Side-chain replacements in a minibinder against an archaeal response regulatory domain

Target, a response regulatory domain-containing protein from Archaea (possibly a single domain of it): MTDEKKTILVVDDEPDIVALTSKFLKLGDFNTITCSNGKEALKIIEERHDEIALILLDIMMPGKSGWEILEEIKSNEEYNDIYVILFTVKSFNEDIQKGKKLGADGYLTKPFSGKDLLKYVEKVLGEK

Starting binder, a 63-residue minibinder: MSKDEIRFYFLVTKLKKNIKKMDPDELFYYLYDILKLARRIGSDKAKKLARELKEKVLRKLSQ

Predicted structure:
């Protein structure tokens, strides 16, 4: 169990951000699944939630917002084991409070480094 | 220039000057914001610069 790589779903509508984030997670010994929109993310979760330990979710996606996705994930008891970390562009009290109210497990706010990303993901996964 | 453009070009300049000396954490730090800002700016110039830097950083991270 401790030797098995955890799988992280990376959700961001910007392909370059997905590529960068996935690359760093793989350097940290995680498996990744990537997608570029909320509809795709929810379909992946529905079909593969048993594989997913954590979701990195961009809240500023066009269309179905990251907030709507967080709400759908956290309202479904089948997904209770999945952690959700929110990406925010400028994370201030408003975004953090909204995320807490909706059940997010963590927040990555700028500025952060690739090391910060890996440490925070490991921390969130270790807390439960 | 807008606030986003001012910050974007500042980060681009820092990354270009220091890319060979930066470790993976620093590369992520600068490139993440560059990519996000380029999208918000939306100009062809900003997108092209960000894409070129992304390719350089990803190649360096693969070495």
């Amino acid at each position: 169990m401790t030797d098995e790589k955890k799988t992280i779903l990376v959700v961001d509508d910007e392909p370059d951000i997905v590529a960068l984030t996935s690359k760093f997670l793989k350097l940290g010994d995680f498996n990744t699944i990537t997608c570029s929109n909320g509809k795709e993310a929810l379909k992946i979760i529905e079909e593969r939630h048993d594989e997913i330990a954590l979701i990195l979710l961009d809240i500023m996606m066009p269309g179905k917002s990251g907030w709507e996705i967080l709400e759908e994930i956290k309202s479904n008891e089948e997904y209770n084991d999945i952690y959700v970390i929110l990406f925010t562009v400028k994370s201030f009290n408003e975004d953090i409070q909204k995320g807490k109210k909706l059940g997010a497990d963590g927040y990555l706010t700028k500025p952060f480094s690739g090391k910060d990303l890996l440490k925070y993901v490991e921390k969130v996964l270790g807390e439960k | 220039m807008s606030k986003d453009e001012i910050r974007f070009y500042f980060l681009v300049t820092k990354l270009k000057k220091n890319i060979k000396k930066m470790d993976p954490d620093e590369l992520f730090y600068y490139l993440y914001d560059i990519l996000k800002l380029a999208r918000r700016i939306g100009s062809d110039k900003a997108k092209k610069l960000a894409r070129e830097l992304k390719e350089k950083v990803l190649r360096k991270l693969s070495q």

The site on the target included a helical face bearing Ile17, Ala19, Leu20, Lys23, Phe24 and Leu27, and a loop running from Lys110 through Ser113 into a helix at Gly114 and Lys115. An acidic region comprised target Asp12, Asp13, Glu14, Asp16 and Asp58.

All structures, and all gains, losses and neutral effects, were computed estimates rather than measurements. Each mutant carried replacements in the binder and was compared with the baseline, the best design up to that point. The first baseline was the starting binder, which could not be placed reliably on the target.

1. Replacing leucine 58 with methionine, in helix 3, was predicted to boost binding. The binder now took up a defined position, with Met58 against target Ala19, Leu20 and Lys23. The longer, unbranched side chain may have reached this surface more easily than leucine. The mutant became the baseline.

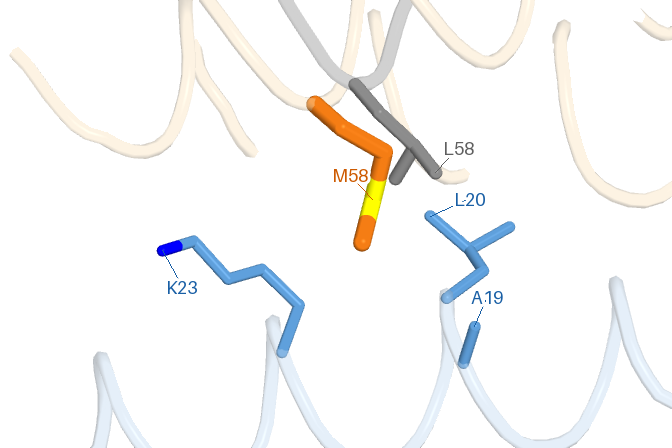
Leucine 58 (old side chain, gray) to methionine (new side chain, orange), with target Ala19, Leu20 and Lys23 in blue. Only one of the repeated predictions is pictured each time, with dashes for its possible hydrogen bonds; the text goes by what most predictions agree on, which may be fewer bonds.

2. A mutant combining proline 24 to valine in helix 2 with leucine 61 to tryptophan in helix 3 came out behind in the prediction. In the baseline, Pro24 had rested on target Phe24, and Leu61 on target Lys23 and Leu27. The mutant had no dependable placement, so the loss could not be traced to either replacement, and both were dropped.

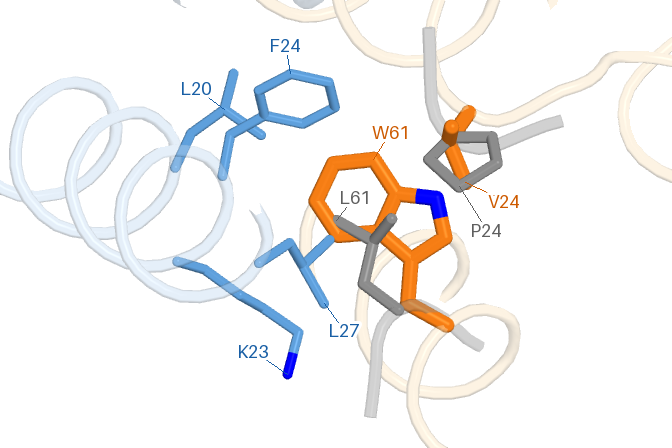
Leucine 61 to tryptophan and proline 24 to valine, with target Leu20, Lys23, Phe24 and Leu27.

3. With tyrosine 32 to arginine and arginine 39 to lysine, both in helix 2, predicted affinity fell sharply. Tyr32 had lain against target Ile17, Leu20, Lys110 and Phe112, while Arg39 had formed salt bridges with target Asp13 and Glu14. No reliable bound arrangement remained. Loss of aromatic packing, altered charge pairing or both could have been responsible, and the baseline stood.

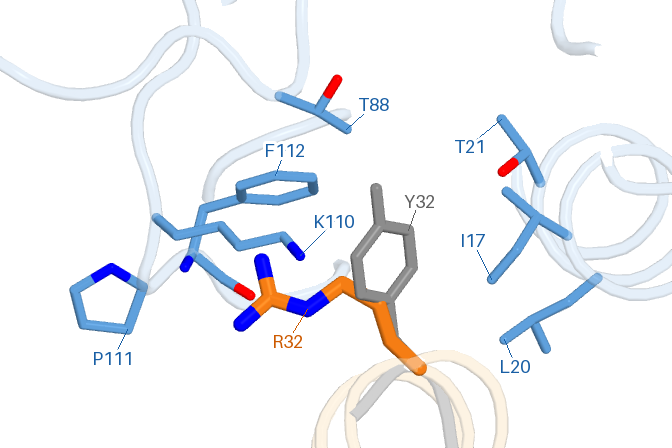
Tyrosine 32 to arginine, with the mutant overlaid on the earlier design's pose, near target Ile17, Leu20, Lys110 and Phe112.

4. Changing aspartate 25 to serine, early in helix 2, was predicted to be helpful. Both residues hydrogen-bonded to target Ser113 and to the backbone of Gly114 and Lys115. Serine also packed against target Gly114 and made a main-chain hydrogen bond with it, suggesting that a smaller side chain let the two backbones approach more closely. Ser25 was carried forward.

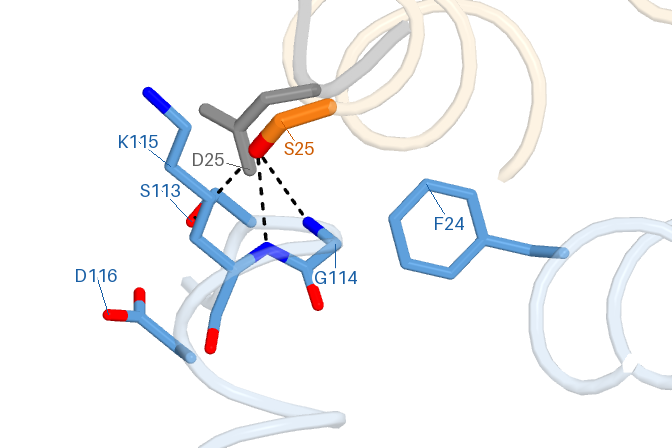
Aspartate 25 to serine, with target Ser113, Gly114 and Lys115.

5. Methionine 58 to phenylalanine left predicted affinity about the same. The ring covered target Ala19, Leu20 and Lys23, just as methionine had, so this patch appeared to accept either a flexible or an aromatic hydrophobic group. The baseline kept Met58.

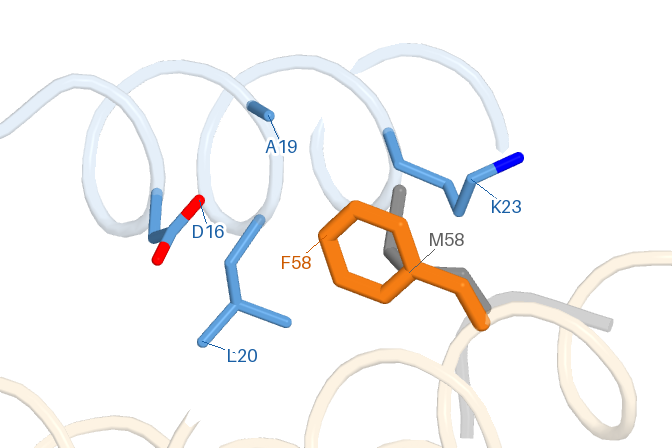
Methionine 58 to phenylalanine, with target Asp16, Ala19, Leu20 and Lys23.

6. Replacing serine 25 with asparagine was predicted to diminish binding. Asn25 still touched target Lys115 and bonded to its backbone, but lost the interactions with target Ser113 and Gly114. Asparagine is uncharged and close to aspartate in size, so serine's advantage probably came from its smallness more than from the removal of a charge. Ser25 stayed.

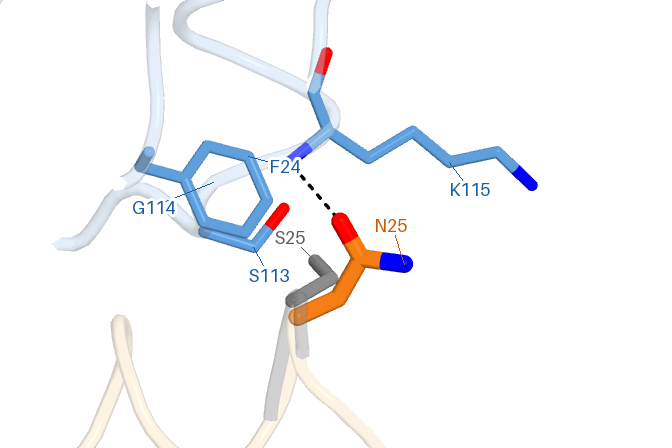
Serine 25 to asparagine, with target Phe24, Ser113, Gly114 and Lys115.

7. Phenylalanine 28 to valine, in helix 2, was predicted to be harmful. The ring had nestled among target Leu20, Phe24, Phe112, Gly114 and Leu117. Valine reached only target Leu20, and the binder sat differently, which suggested that the ring helped to fix its orientation. The replacement was discarded.

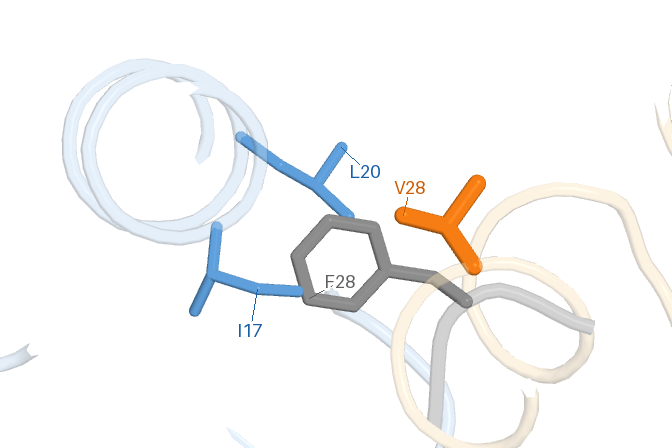
Phenylalanine 28 to valine, with the old binder overlaid on the new pose, near target Ile17 and Leu20.

8. When threonine 13 to serine in helix 1 was paired with lysine 36 to aspartate in helix 2, predicted affinity rose sharply. Position 13 had no consistent contact with the target in either form. Lys36 had formed salt bridges with target Asp12 and Glu14 and touched Ile17, whereas Asp36 paired with target Lys110. Binder Arg39 meanwhile exchanged its salt bridge to target Glu14 for bridges to Asp12 and Asp58, and binder Tyr32 picked up contact with target Leu20. A better arrangement of charges was the likely explanation, although neither replacement was tested alone. Both entered the baseline.

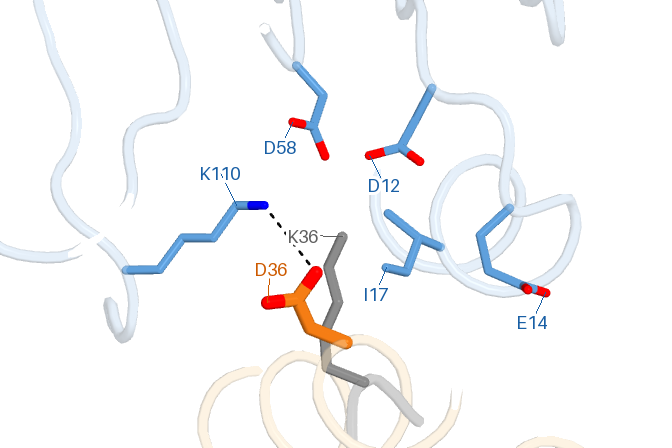
Lysine 36 to aspartate, with target Asp12, Glu14, Ile17, Asp58 and Lys110.

9. Tyrosine 32 to arginine, this time with leucine 61 to methionine, came out far behind in the prediction. Arg32 formed a salt bridge with target Asp12 and still touched Ile17 and Phe87, but it lost target Leu20 and Phe112 and brought a positive charge close to Lys110. Where Leu61 had met only target Lys23, Met61 also reached Leu20, Phe24 and Leu27, and binder Phe28 gained target Thr21. Lost packing and charge repulsion at position 32 plausibly outweighed these additions, though the two replacements were not separated. Neither was kept.

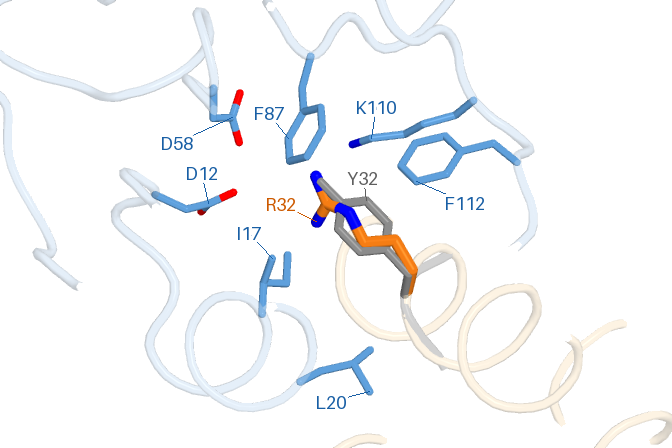
Tyrosine 32 to arginine, with target Asp12, Ile17, Leu20, Phe87, Lys110 and Phe112.

10. Leucine 31 to serine and aspartate 33 to asparagine, made together in helix 2, came out ahead in the prediction. Before and after, position 31 touched target Leu20 and position 33 touched target Pro111. Binder Phe28 gained contact with target Thr21, while binder Tyr32 lost target Leu20. Like charges also drew together, with binder Arg40 near target Lys110 and binder Glu55 near target Asp16. These contacts did not explain the gain. The pair was carried forward.

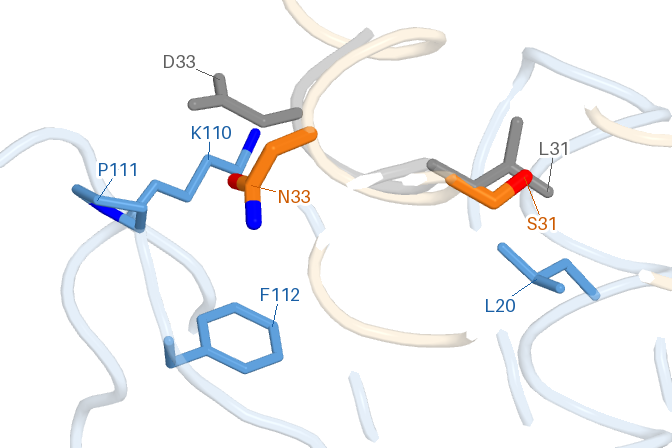
Aspartate 33 to asparagine and leucine 31 to serine, with target Leu20, Lys110, Pro111 and Phe112.

11. Phenylalanine 28 to threonine was predicted to diminish binding greatly. Of the pocket that the ring had occupied, threonine touched only target Phe24. Its neighbours shifted too: binder Tyr29 lost target Phe112, and binder Tyr32 left target Phe87 and Lys110 for Leu20 and a hydrogen bond to Thr21. A small polar side chain apparently could not fill this hydrophobic space, and added contact between binder Pro24 and target Phe24 did not compensate. Phe28 was retained.

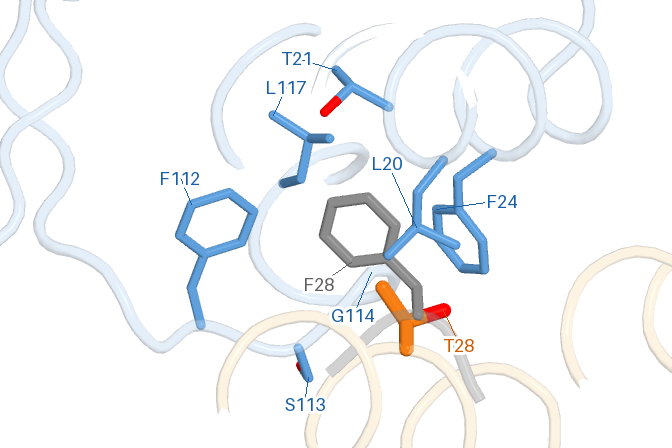
Phenylalanine 28 to threonine, with target Leu20, Thr21, Phe24, Phe112, Gly114 and Leu117.

12. Changing tyrosine 29 to phenylalanine, in helix 2, was predicted to be harmless, with no clear gain. Either ring lay along target Pro111, Phe112 and Ser113, implying that the hydroxyl group added little on this loop. The baseline was unchanged.

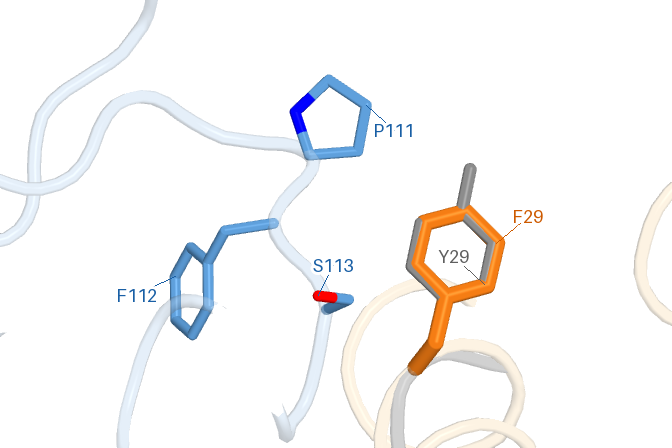
Tyrosine 29 to phenylalanine, with target Pro111, Phe112 and Ser113.

13. With tyrosine 32 to isoleucine as the sole replacement, predicted affinity fell. Ile32 met target Ile17 and Leu20 but did not extend to Phe87, Lys110 or Phe112, and binder Ser31 lost its contact with target Leu20. Hydrophobic character alone seemed insufficient here without the length and flat face of the ring. Tyr32 remained.

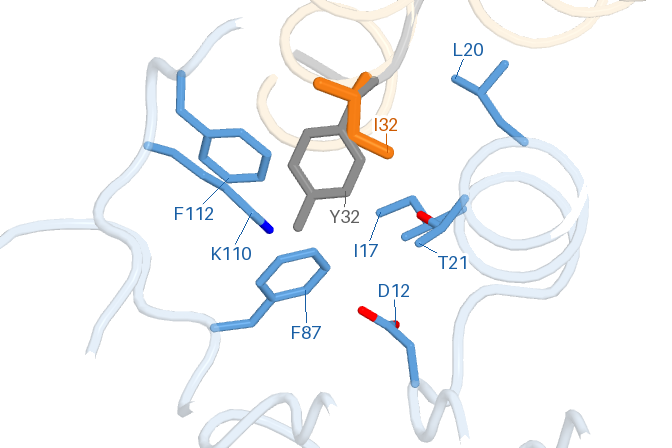
Tyrosine 32 to isoleucine, with target Ile17, Leu20, Phe87, Lys110 and Phe112.

14. Phenylalanine 28 to leucine was predicted to be very harmful. Leucine kept target Leu20, Phe24 and Gly114 but lost Thr21, Phe112 and Leu117. As in the threonine mutant, binder Tyr32 withdrew from target Phe87 and Lys110 and hydrogen-bonded to Thr21. Even a sizeable aliphatic group thus appeared unable to fill the pocket and hold the neighbouring ring in place. The replacement was rejected.

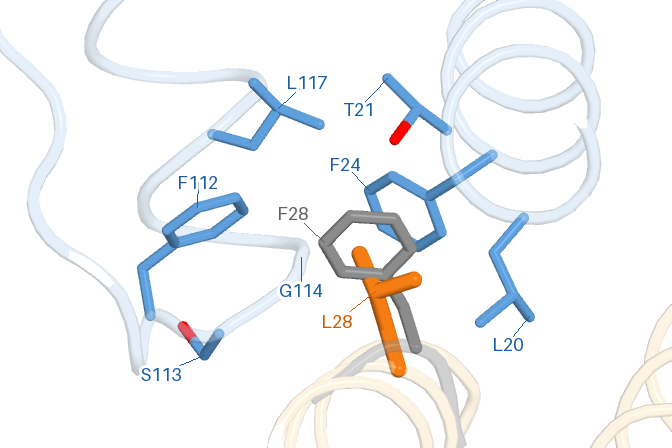
Phenylalanine 28 to leucine, with target Leu20, Thr21, Phe24, Phe112, Gly114 and Leu117.

15. A mutant carrying arginine 40 to tyrosine in helix 2 and arginine 51 to threonine in helix 3 came out about level in the prediction. Arg40 had sat near the like charge of target Lys110, whereas Tyr40 made no lasting contact. Thr51 formed a hydrogen bond with target Asp16 in place of arginine's salt bridge. Relief of a repulsion may have offset a weaker attraction, or both effects may have been small. Neither replacement was adopted.

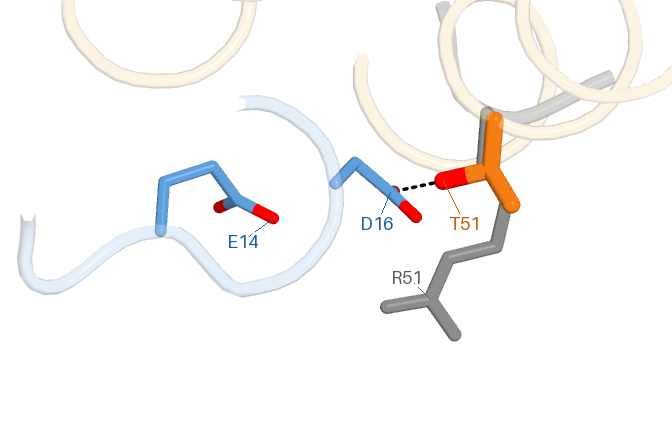
Arginine 51 to threonine, with target Glu14 and Asp16.

16. Lysine 54 to glutamate, in helix 3, had little effect on predicted affinity. A salt bridge with target Asp16 gave way to a close approach of two negative charges, while binder Glu55 ceased to lie near that same aspartate. This shift may have compensated, or the original bridge may have been worth little, as is common on protein surfaces. The baseline kept Lys54.

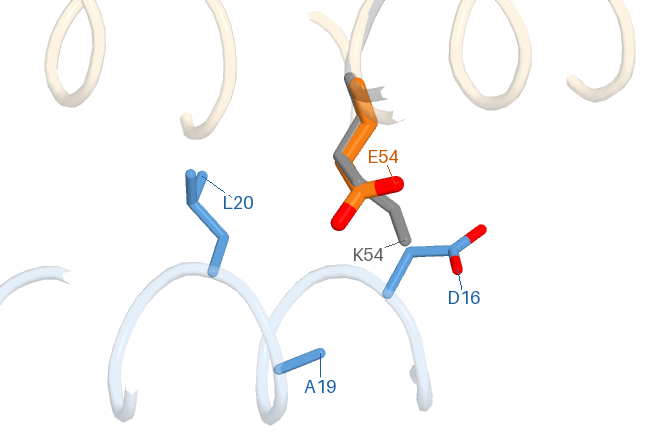
Lysine 54 to glutamate, with target Asp16, Ala19 and Leu20.

17. Replacing methionine 58 with tyrosine was predicted to be neutral. Tyr58 rested on target Ala19 and Lys23 but no longer on Leu20. Together with the phenylalanine mutant, this suggested a permissive position, served by several side chains with more reach than leucine. Met58 again stayed.

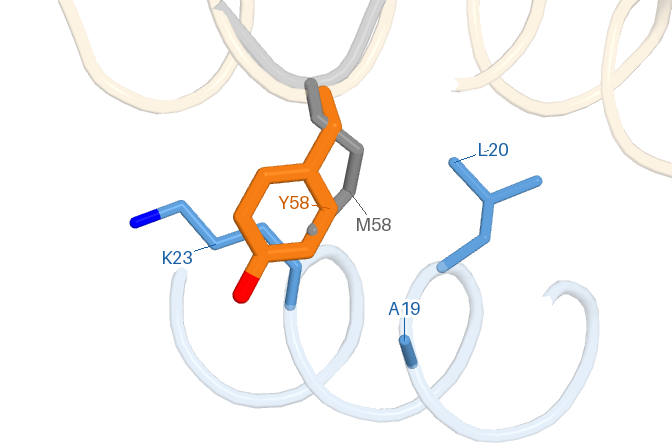
Methionine 58 to tyrosine, with target Ala19, Leu20 and Lys23.

18. Aspartate 23 to tyrosine, in the loop before helix 2, combined with tyrosine 32 to glutamate, was predicted to diminish binding severely. Asp23 had only grazed target Lys115, whereas Tyr32 had been seated among target Ile17, Phe87, Lys110 and Phe112. The mutant could not be positioned with any certainty. Exchanging the ring for a carboxylate in largely nonpolar surroundings was the more plausible cause, although Tyr23 could have contributed. Both replacements were dropped.

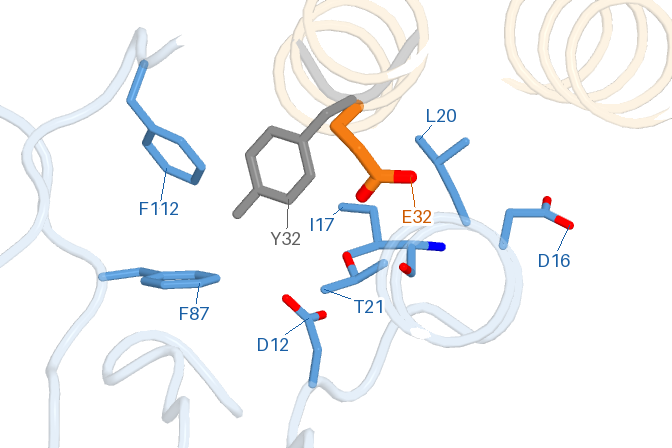
Tyrosine 32 to glutamate, with the mutant overlaid on the earlier design's pose, near target Asp12, Ile17, Phe87 and Phe112.

19. Proline 24 to glutamate left predicted binding essentially unchanged. Proline had made only marginal contact with target Phe24 and Leu27, and glutamate leaned on Leu27. The position appeared to lie at the rim of the interface, where proline's rigidity was not required. The replacement was not carried forward.

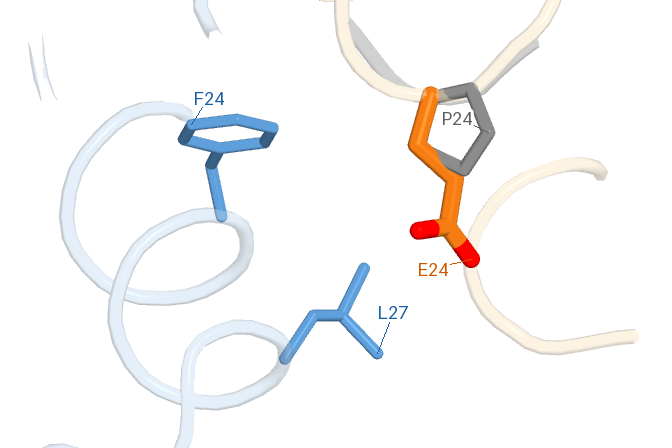
Proline 24 to glutamate, with target Phe24 and Leu27.

The best design overall was mutant 10, which came out far ahead of the starting binder in the prediction and had a confidently modelled interface. It had accumulated threonine 13 to serine, aspartate 25 to serine, leucine 31 to serine, aspartate 33 to asparagine, lysine 36 to aspartate and leucine 58 to methionine.

Final binder: MSKDEIRFYFLVSKLKKNIKKMDPSELFYYSYNILDLARRIGSDKAKKLARELKEKVMRKLSQ

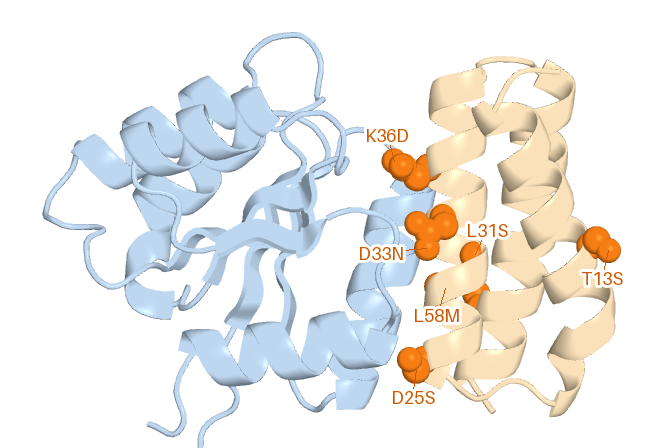
The whole final complex, with the target in pale blue, the binder in pale orange and the side chains that differ from the start as orange spheres.

Against this target, the predictions favored a binder anchored by two aromatic residues on helix 2. Phe28 filled the hydrophobic pocket lined by target Leu20, Phe24, Phe112 and Leu117, and Tyr32 reached from target Ile17 to Phe87, Lys110 and Phe112. Near the start of that helix, a small serine at position 25 was preferred against the backbone of target Gly114 and Lys115. Further along, the favored design matched charges, with Asp36 facing target Lys110 and Arg39 facing target Asp12, Asp13 and Asp58, although neither position was varied alone. Binder Ser31 and Asn33 were favored as a pair, for no evident structural reason.

The predictions allowed more freedom elsewhere on the binder. Position 29 accepted tyrosine or phenylalanine against the target loop, and position 58 accepted methionine, phenylalanine or tyrosine against the target helix. The charge changes tried at positions 24 and 54, and jointly at 40 and 51, made little difference. The choices to avoid, as modelled, were smaller nonaromatic residues at position 28, isoleucine and probably charged residues at 32, aspartate or asparagine at 25, and leucine at 58.